Client: The target is the CdiI immunity protein domain-containing protein from Nocardiopsaceae: MDRDFREEFSHLTYFVEAYLHQDWGIEGGSIEEVMRSKRELAPVVPGIRSDAEKLLAESLSERALEDIFENTWGSGYEPGDATDGSWADALREIIDASLSVESTENT

The starting nanobody, numbered sequentially along its chain, is: QVQLVESGGGLVQPGGSLRLSCAASRSISDFFMVGWYRQAPGKERESVASHFRDLPPNYADSVKGRFTISRDNAKNTVYLQMNSLKPEDTAVYYCTTIELEDLSESWGQGTQVTVSS

Predicted complex (target, then binder):
């Protein structure tokens, strides 16, 4: 019985599919810059963070995470190869960016 | 393709109330997002209220405390309760949704709300 990652992690799915497509990093953009540049994401960011935290907490193998990002969600994101390159670290980056955005949404 | 039909707009005095309805052609429990936008003549369309799944509803600062988004899954209907209406709330109000399955966005044709003394 297949899990429905789209349903279970719907906010993260929305972010990844709509905003982390093949061209998301044009001109050196970061995950945080994507989140801040898209005003329509602001109300979703807490859900993106929560979903990423839940997925990271499952302690899935790197292969399983890669399958979700690339084959289930069709992400154009590739973990950096300079220091970490792991999909768990990609989730941590999403969480950190979300926390940063949430801390500056003081209105 | 989801069809959205708004109703409930009209002319109302300042301080009055209206409830907008948005009837959907399929189950709204399958939507990732439901929301209301508005556009006044000569202005850009702006978000009024949005509700992303199980997150708290989000509102534009100009309507916080006066407007409430809600939904009735049994009737496939999204509502916007508008209280303490002001002339600056005058606009065409649009219902919008994002489907979870393919993230496609749908919009209604809009309903006019006019707040005038």
């Amino acid at each position: 019985m297949d899990r429905d990652f789209r349903e279970e992690f719907s906010h993260l799915t929305y972010f990844v599919e709509a905003y982390l497509h093949q061209d998301w990093g044009i001109e050196g953009g970061s995950i945080e810059e994507v989140m801040r540049s898209k005003r329509e994401l602001a109300p979703v960011v807490p859900g993106i963070r929560s979903d990423a935290e839940k997925l990271l907490a499952e302690s899935l193998s790197e292969r399983a995470l890669e399958d979700i990002f690339e084959n289930t969600w069709g992400s154009g994101y590739e973990p950096g190869d300079a220091t970490d390159g792991s999909w768990a670290d990609a989730l941590r980056e999403i969480i950190d960016a979300s926390l940063s955005v949430e801390s500056t949404e003081n209105t | 393709q989801v069809q959205l039909v708004e109703s409930g707009g009209g002319l109302v005095q300042p301080g009055g109330s209206l409830r907008l309805s948005c009837a959907a052609s399929r189950s709204i429990s399958d939507f990732f997002m439901v929301g209301w936008y508005r556009q006044a003549p000569g202005k850009e369309r702006e978000s009024v209220a949005s509700h992303f799944r199980d997150l708290p509803p989000n509102y534009a600062d100009s309507v916080k405390g006066r407007f409430t988004i809600s939904r009735d899954n049994a009737k496939n209907t999204v509502y916007l309760q508008m209280n303490s209406l002001k002339p600056e709330d005058t606009a065409v109000y649009y219902c919008t949704t994002i489907e979870l399955e393919d993230l496609s966005e749908s919009w209604g044709q809009g309903t006019q709300v006019t707040v005038s003394s």

Consultant: Every structure and effect described here is computed by a prediction model rather than measured.

Client: The first step is L100E/E101Q in the binder's CDR3. L100 rests against target E7 and S10, and both residues make backbone hydrogen bonds to target R6. What happens?

Consultant: The pair ranks far worse, with no reliable pose, so the starting design remains the current lead. A glutamate beside target E7 may be repelled, though neither swap is isolated.

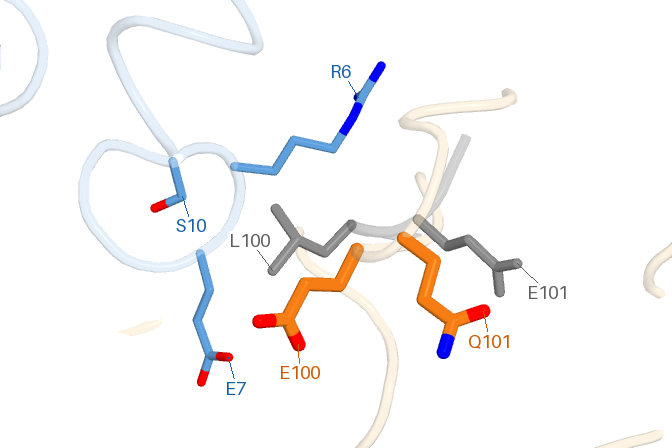
L100E/E101Q near target R6, E7 and S10, with old side chains gray, new ones orange and target residues blue. Each close-up shows one of several predicted models, with close polar atoms joined by dashes; the text goes by what most predictions agree on, which may be fewer bonds.

Client: What about S50W in CDR2, where the serine only grazes target P43?

Consultant: It underperforms in silico, and the model cannot place the binder with confidence. There may be too little room for tryptophan's bulky rings.

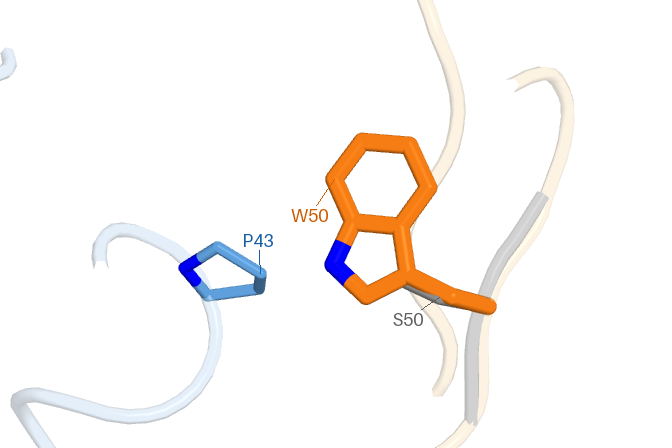
S50W overlaid on the earlier pose, beside target P43.

Client: Also in CDR2, F52 lies against target P43 and V44. How does F52L fare?

Consultant: It brings a large predicted loss and no dependable pose. Leucine is hydrophobic too, so this patch probably suits the size and flat face of the ring.

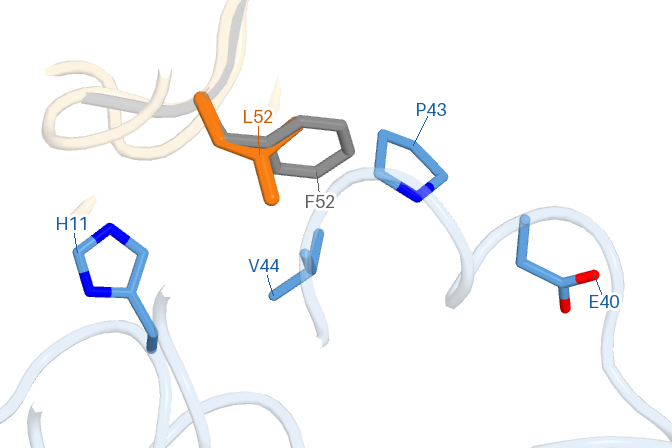
F52L overlaid on the earlier pose, with target H11, E40, P43 and V44.

Client: And D30S/L103F? D30 in CDR1 has no lasting target contact, while L103 in CDR3 meets target Y14 and E17.

Consultant: This ranks better and becomes the current lead. S30 makes no lasting contact either, but F103 keeps Y14 and E17 and adds target T13. Covering more of that helix plausibly helps, although D30S may contribute. The gain comes despite losing binder R53's salt bridge to target E7, I98's contact with Y14 and L100's with S10.

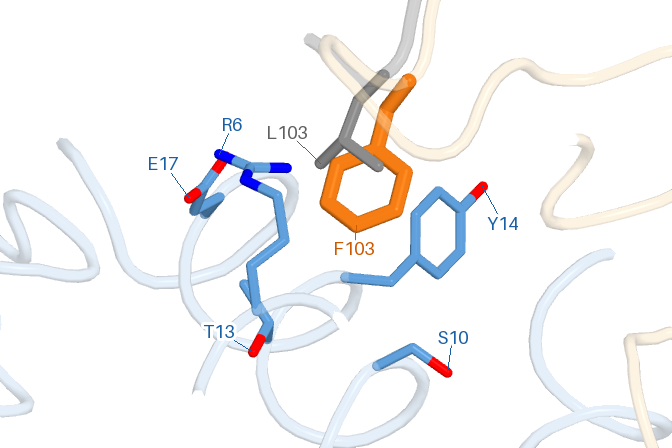
L103F with target R6, S10, T13, Y14 and E17.

Client: From there, what does F32Y/F103Q do? F32 in CDR1 sits against target S10, H11 and Y14, and F103 against T13, Y14 and E17.

Consultant: The calculation strongly disfavors it. Y32 keeps its neighbors and hydrogen-bonds to H11, while Q103 hydrogen-bonds to E17 but loses T13. The pose shifts, and binder R53 loses its bond to the backbone of target E7. The new polar bonds apparently fail to compensate, though either swap could be responsible.

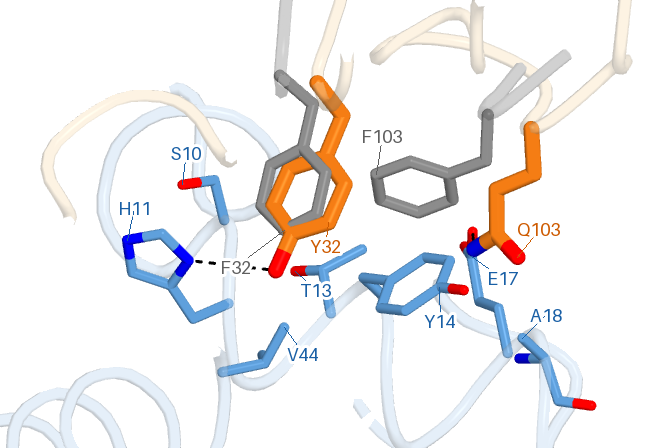
F32Y/F103Q with target S10, H11, T13, Y14, E17, A18 and V44.

Client: Next is F52N/N58W in CDR2. F52 covers target P43 and V44, and N58 touches P43.

Consultant: That ranks worse. N52 contacts target H11 instead, W58 meets A42 and P43, and binder I98 regains Y14. Both position 52 and binder L55 lose V44, so uncovering that hydrophobic residue may be the cost, though the swaps cannot be separated.

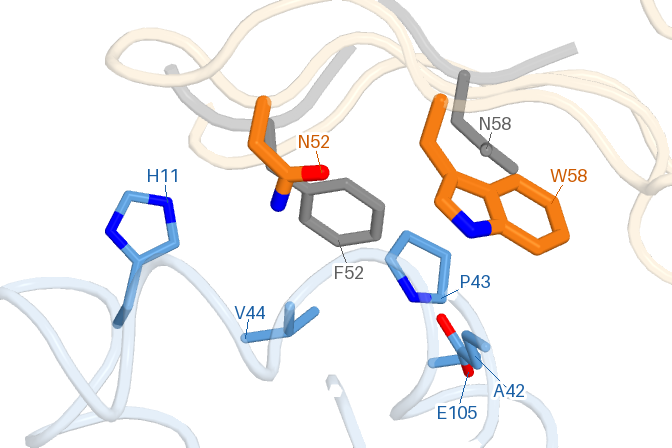
F52N/N58W with target H11, A42, P43, V44 and E105.

Client: How about L55D/L100A? L55 in CDR2 nestles against target H11, V44 and G47. L100 touches R6 and E7 and makes a backbone hydrogen bond to R6.

Consultant: The predicted loss is large, and no trustworthy pose emerges. Aspartate brings charge to a largely nonpolar spot, and alanine offers little packing surface. Either could explain it.

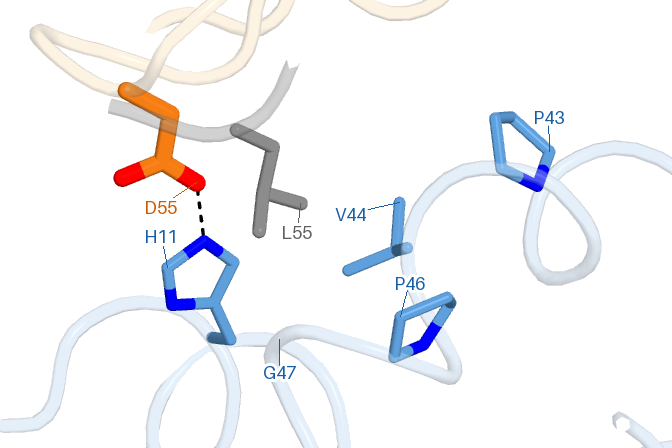
L55D with target H11, P43, V44, P46 and G47.

Client: What about F32Q/L100E, where F32 contacts target S10, H11 and Y14, and L100 contacts R6 and E7?

Consultant: It underperforms badly in silico, leaving the binder's placement uncertain. Two hydrophobic side chains turn polar at once, probably disrupting packing along this helix, but their shares are unknown.

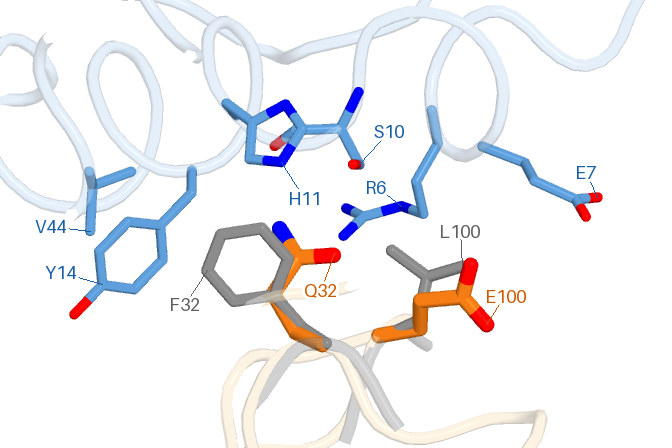
F32Q/L100E overlaid on the earlier pose, with target R6, E7, S10, H11, Y14 and V44.

Client: Then L55V/F103V? L55 reaches target H11, V44 and G47, and F103 spans T13, Y14 and E17.

Consultant: The calculation disfavors it. V55 trades its partners for P43, and V103 swaps T13 for A18. Binder R53 recovers its E7 salt bridge and makes a backbone bond to H11, but loses its bonds to S10 and the E7 backbone. L100 regains S10, while E101 loses its bond to R6. The valines may be too short to preserve the fit.

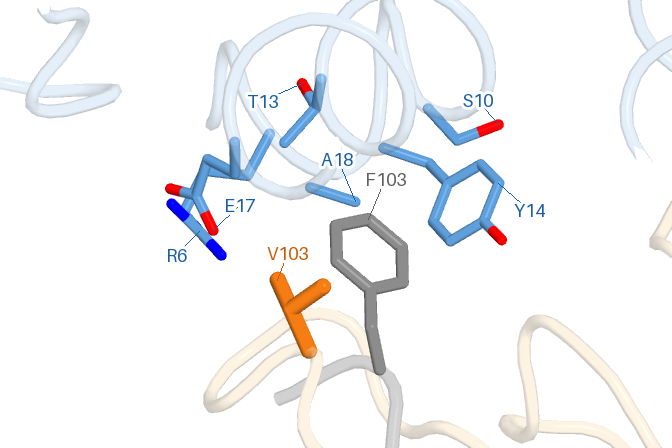
F103V with target R6, S10, T13, Y14, E17 and A18.

Client: R53 in CDR2 leans on target S10 and hydrogen-bonds to it and to the backbone of E7. What does R53Y do?

Consultant: It ranks worse. Y53 hydrogen-bonds to E7 but loses S10, while binder I98 regains Y14. A rigid, neutral ring may suit the surroundings of acidic E7 less than a flexible, positive side chain.

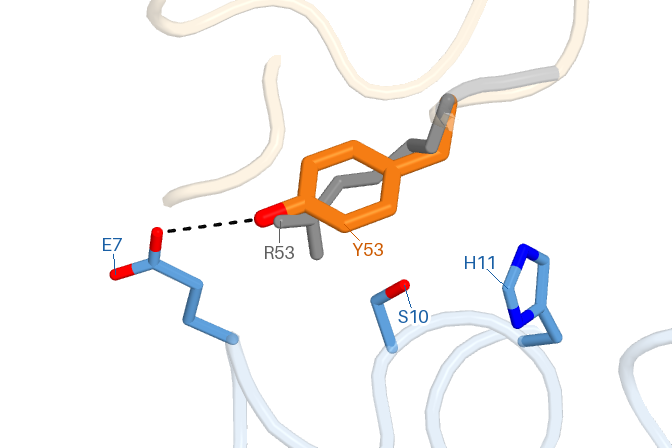
R53Y with target E7, S10 and H11.

Client: And F103Y, at the ring that contacts target T13, Y14 and E17?

Consultant: The result is a predicted loss. Y103 keeps T13 and Y14 and hydrogen-bonds to the backbone of target S10 and Y14, but loses E17. Binder L100 and E101 both lose their backbone bonds to target R6, suggesting that accommodating the hydroxyl displaces the loop.

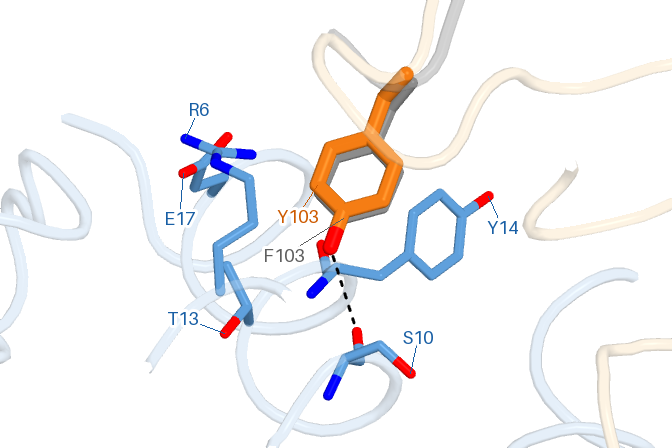
F103Y with target R6, S10, T13, Y14 and E17.

Client: How does R53K fare, given the arginine's hold on target S10 and the E7 backbone?

Consultant: It outperforms the current lead in silico and takes its place. K53 gives up those contacts for a backbone hydrogen bond to target H11, and binder I98 regains Y14. Lysine may fit better by keeping the charge with a smaller tip. The contacts do not fully explain the gain, since R53Y also restores the I98 contact.

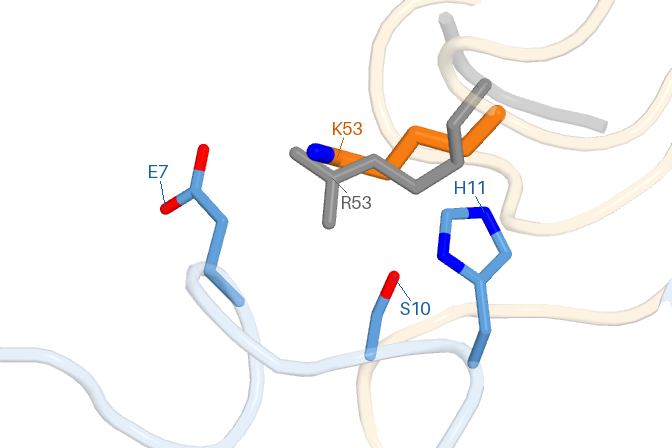
R53K with target E7, S10 and H11.

Client: What about K53Y/F103G? K53 has that backbone bond to target H11, and F103 now touches R6, T13, Y14 and E17.

Consultant: It ranks far worse, without a credible pose. Tyrosine at 53 is already disfavored alone, and glycine probably compounds this by removing the ring's packing and loosening CDR3.

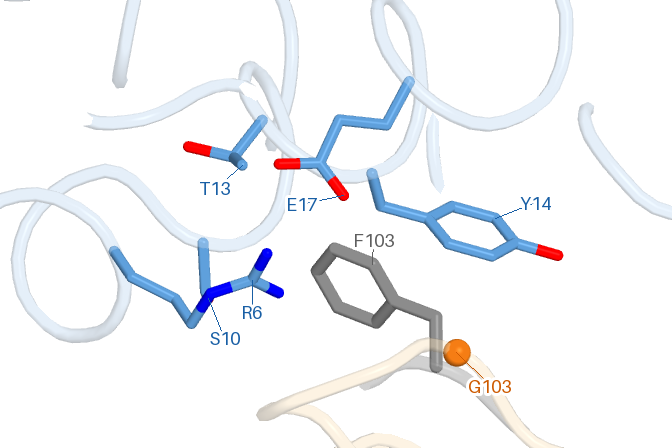
F103G overlaid on the earlier pose, with target R6, S10, T13, Y14 and E17.

Client: D54 in CDR2 only brushes target H11 in the current lead. Does D54E matter?

Consultant: The ranking is essentially unchanged, so D54 stays. E54 also just brushes H11, which suggests the extra length finds nothing useful.

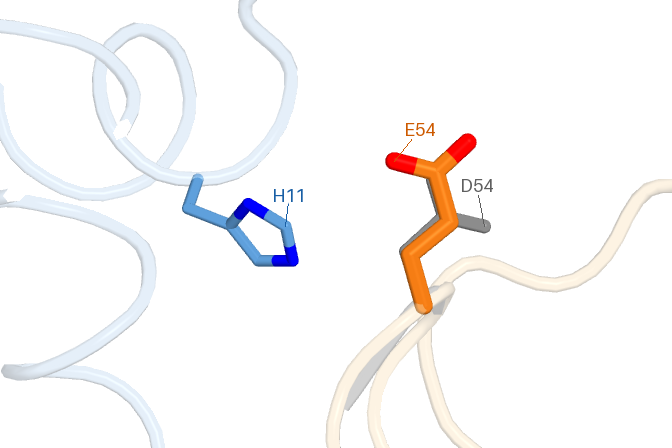
D54E beside target H11.

Client: And N58D, where the asparagine rests on target P43?

Consultant: The calculation has no real preference, and N58 stays. D58 keeps the P43 contact, probably because the two side chains are so alike in shape.

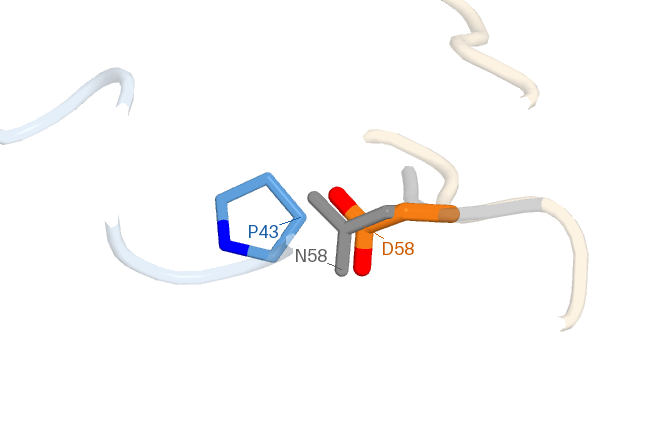
N58D beside target P43.

Client: What about N58D/E101S? N58 touches target P43, and E101 now makes only marginal contact with R6.

Consultant: It ranks about level, and neither swap is kept. D58 holds P43, and S101 makes a backbone hydrogen bond to R6. With N58D neutral alone, the glutamate side chain at 101 seems dispensable.

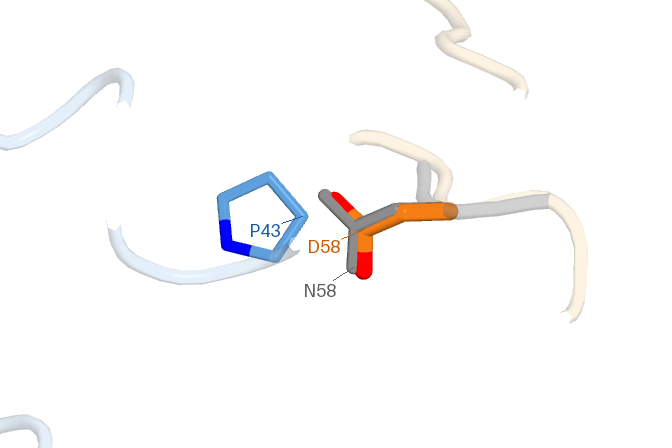
N58D from the paired swap, beside target P43.

Client: Which design comes out best overall?

Consultant: The one carrying D30S/R53K/L103F. It ranks far better than the start, with a moderately confident predicted interface.

Its sequence is: QVQLVESGGGLVQPGGSLRLSCAASRSISSFFMVGWYRQAPGKERESVASHFKDLPPNYADSVKGRFTISRDNAKNTVYLQMNSLKPEDTAVYYCTTIELEDFSESWGQGTQVTVSS

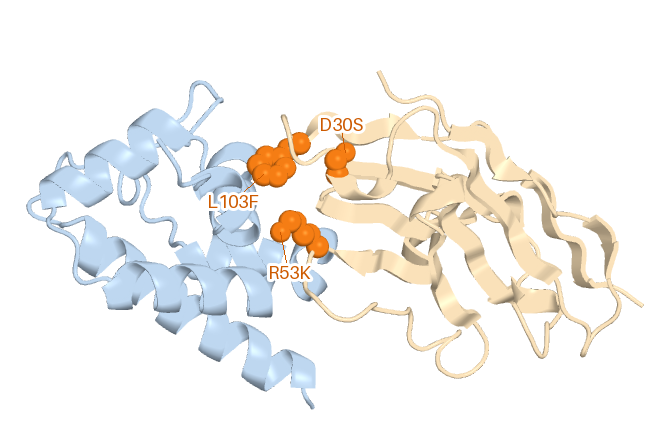
The final complex, with the target pale blue, the binder pale orange and side chains that differ from the start as orange spheres.

Client: So what does this target want from a binder?

Consultant: The predictions favor hydrophobic cover on two helical patches. On one, binder F32 meets target S10, H11 and Y14, I98 meets Y14, L100 meets E7 and bonds through its backbone to R6, and F103 spans R6, T13, Y14 and E17. On the other, binder F52 covers target P43 and V44, while L55 bridges V44 and G47 to H11.

The clearest preferences are phenylalanine over leucine at 52, phenylalanine over tyrosine at 103, and lysine over arginine or tyrosine at 53. Support for F32, L55 and L100 comes only from paired swaps, and I98 is never varied. Positions 54, 58 and 101 tolerate the modest changes tried. The predictions argue against tryptophan at 50, and against shrinking the hydrophobic side chains or making them polar, even when that adds a hydrogen bond.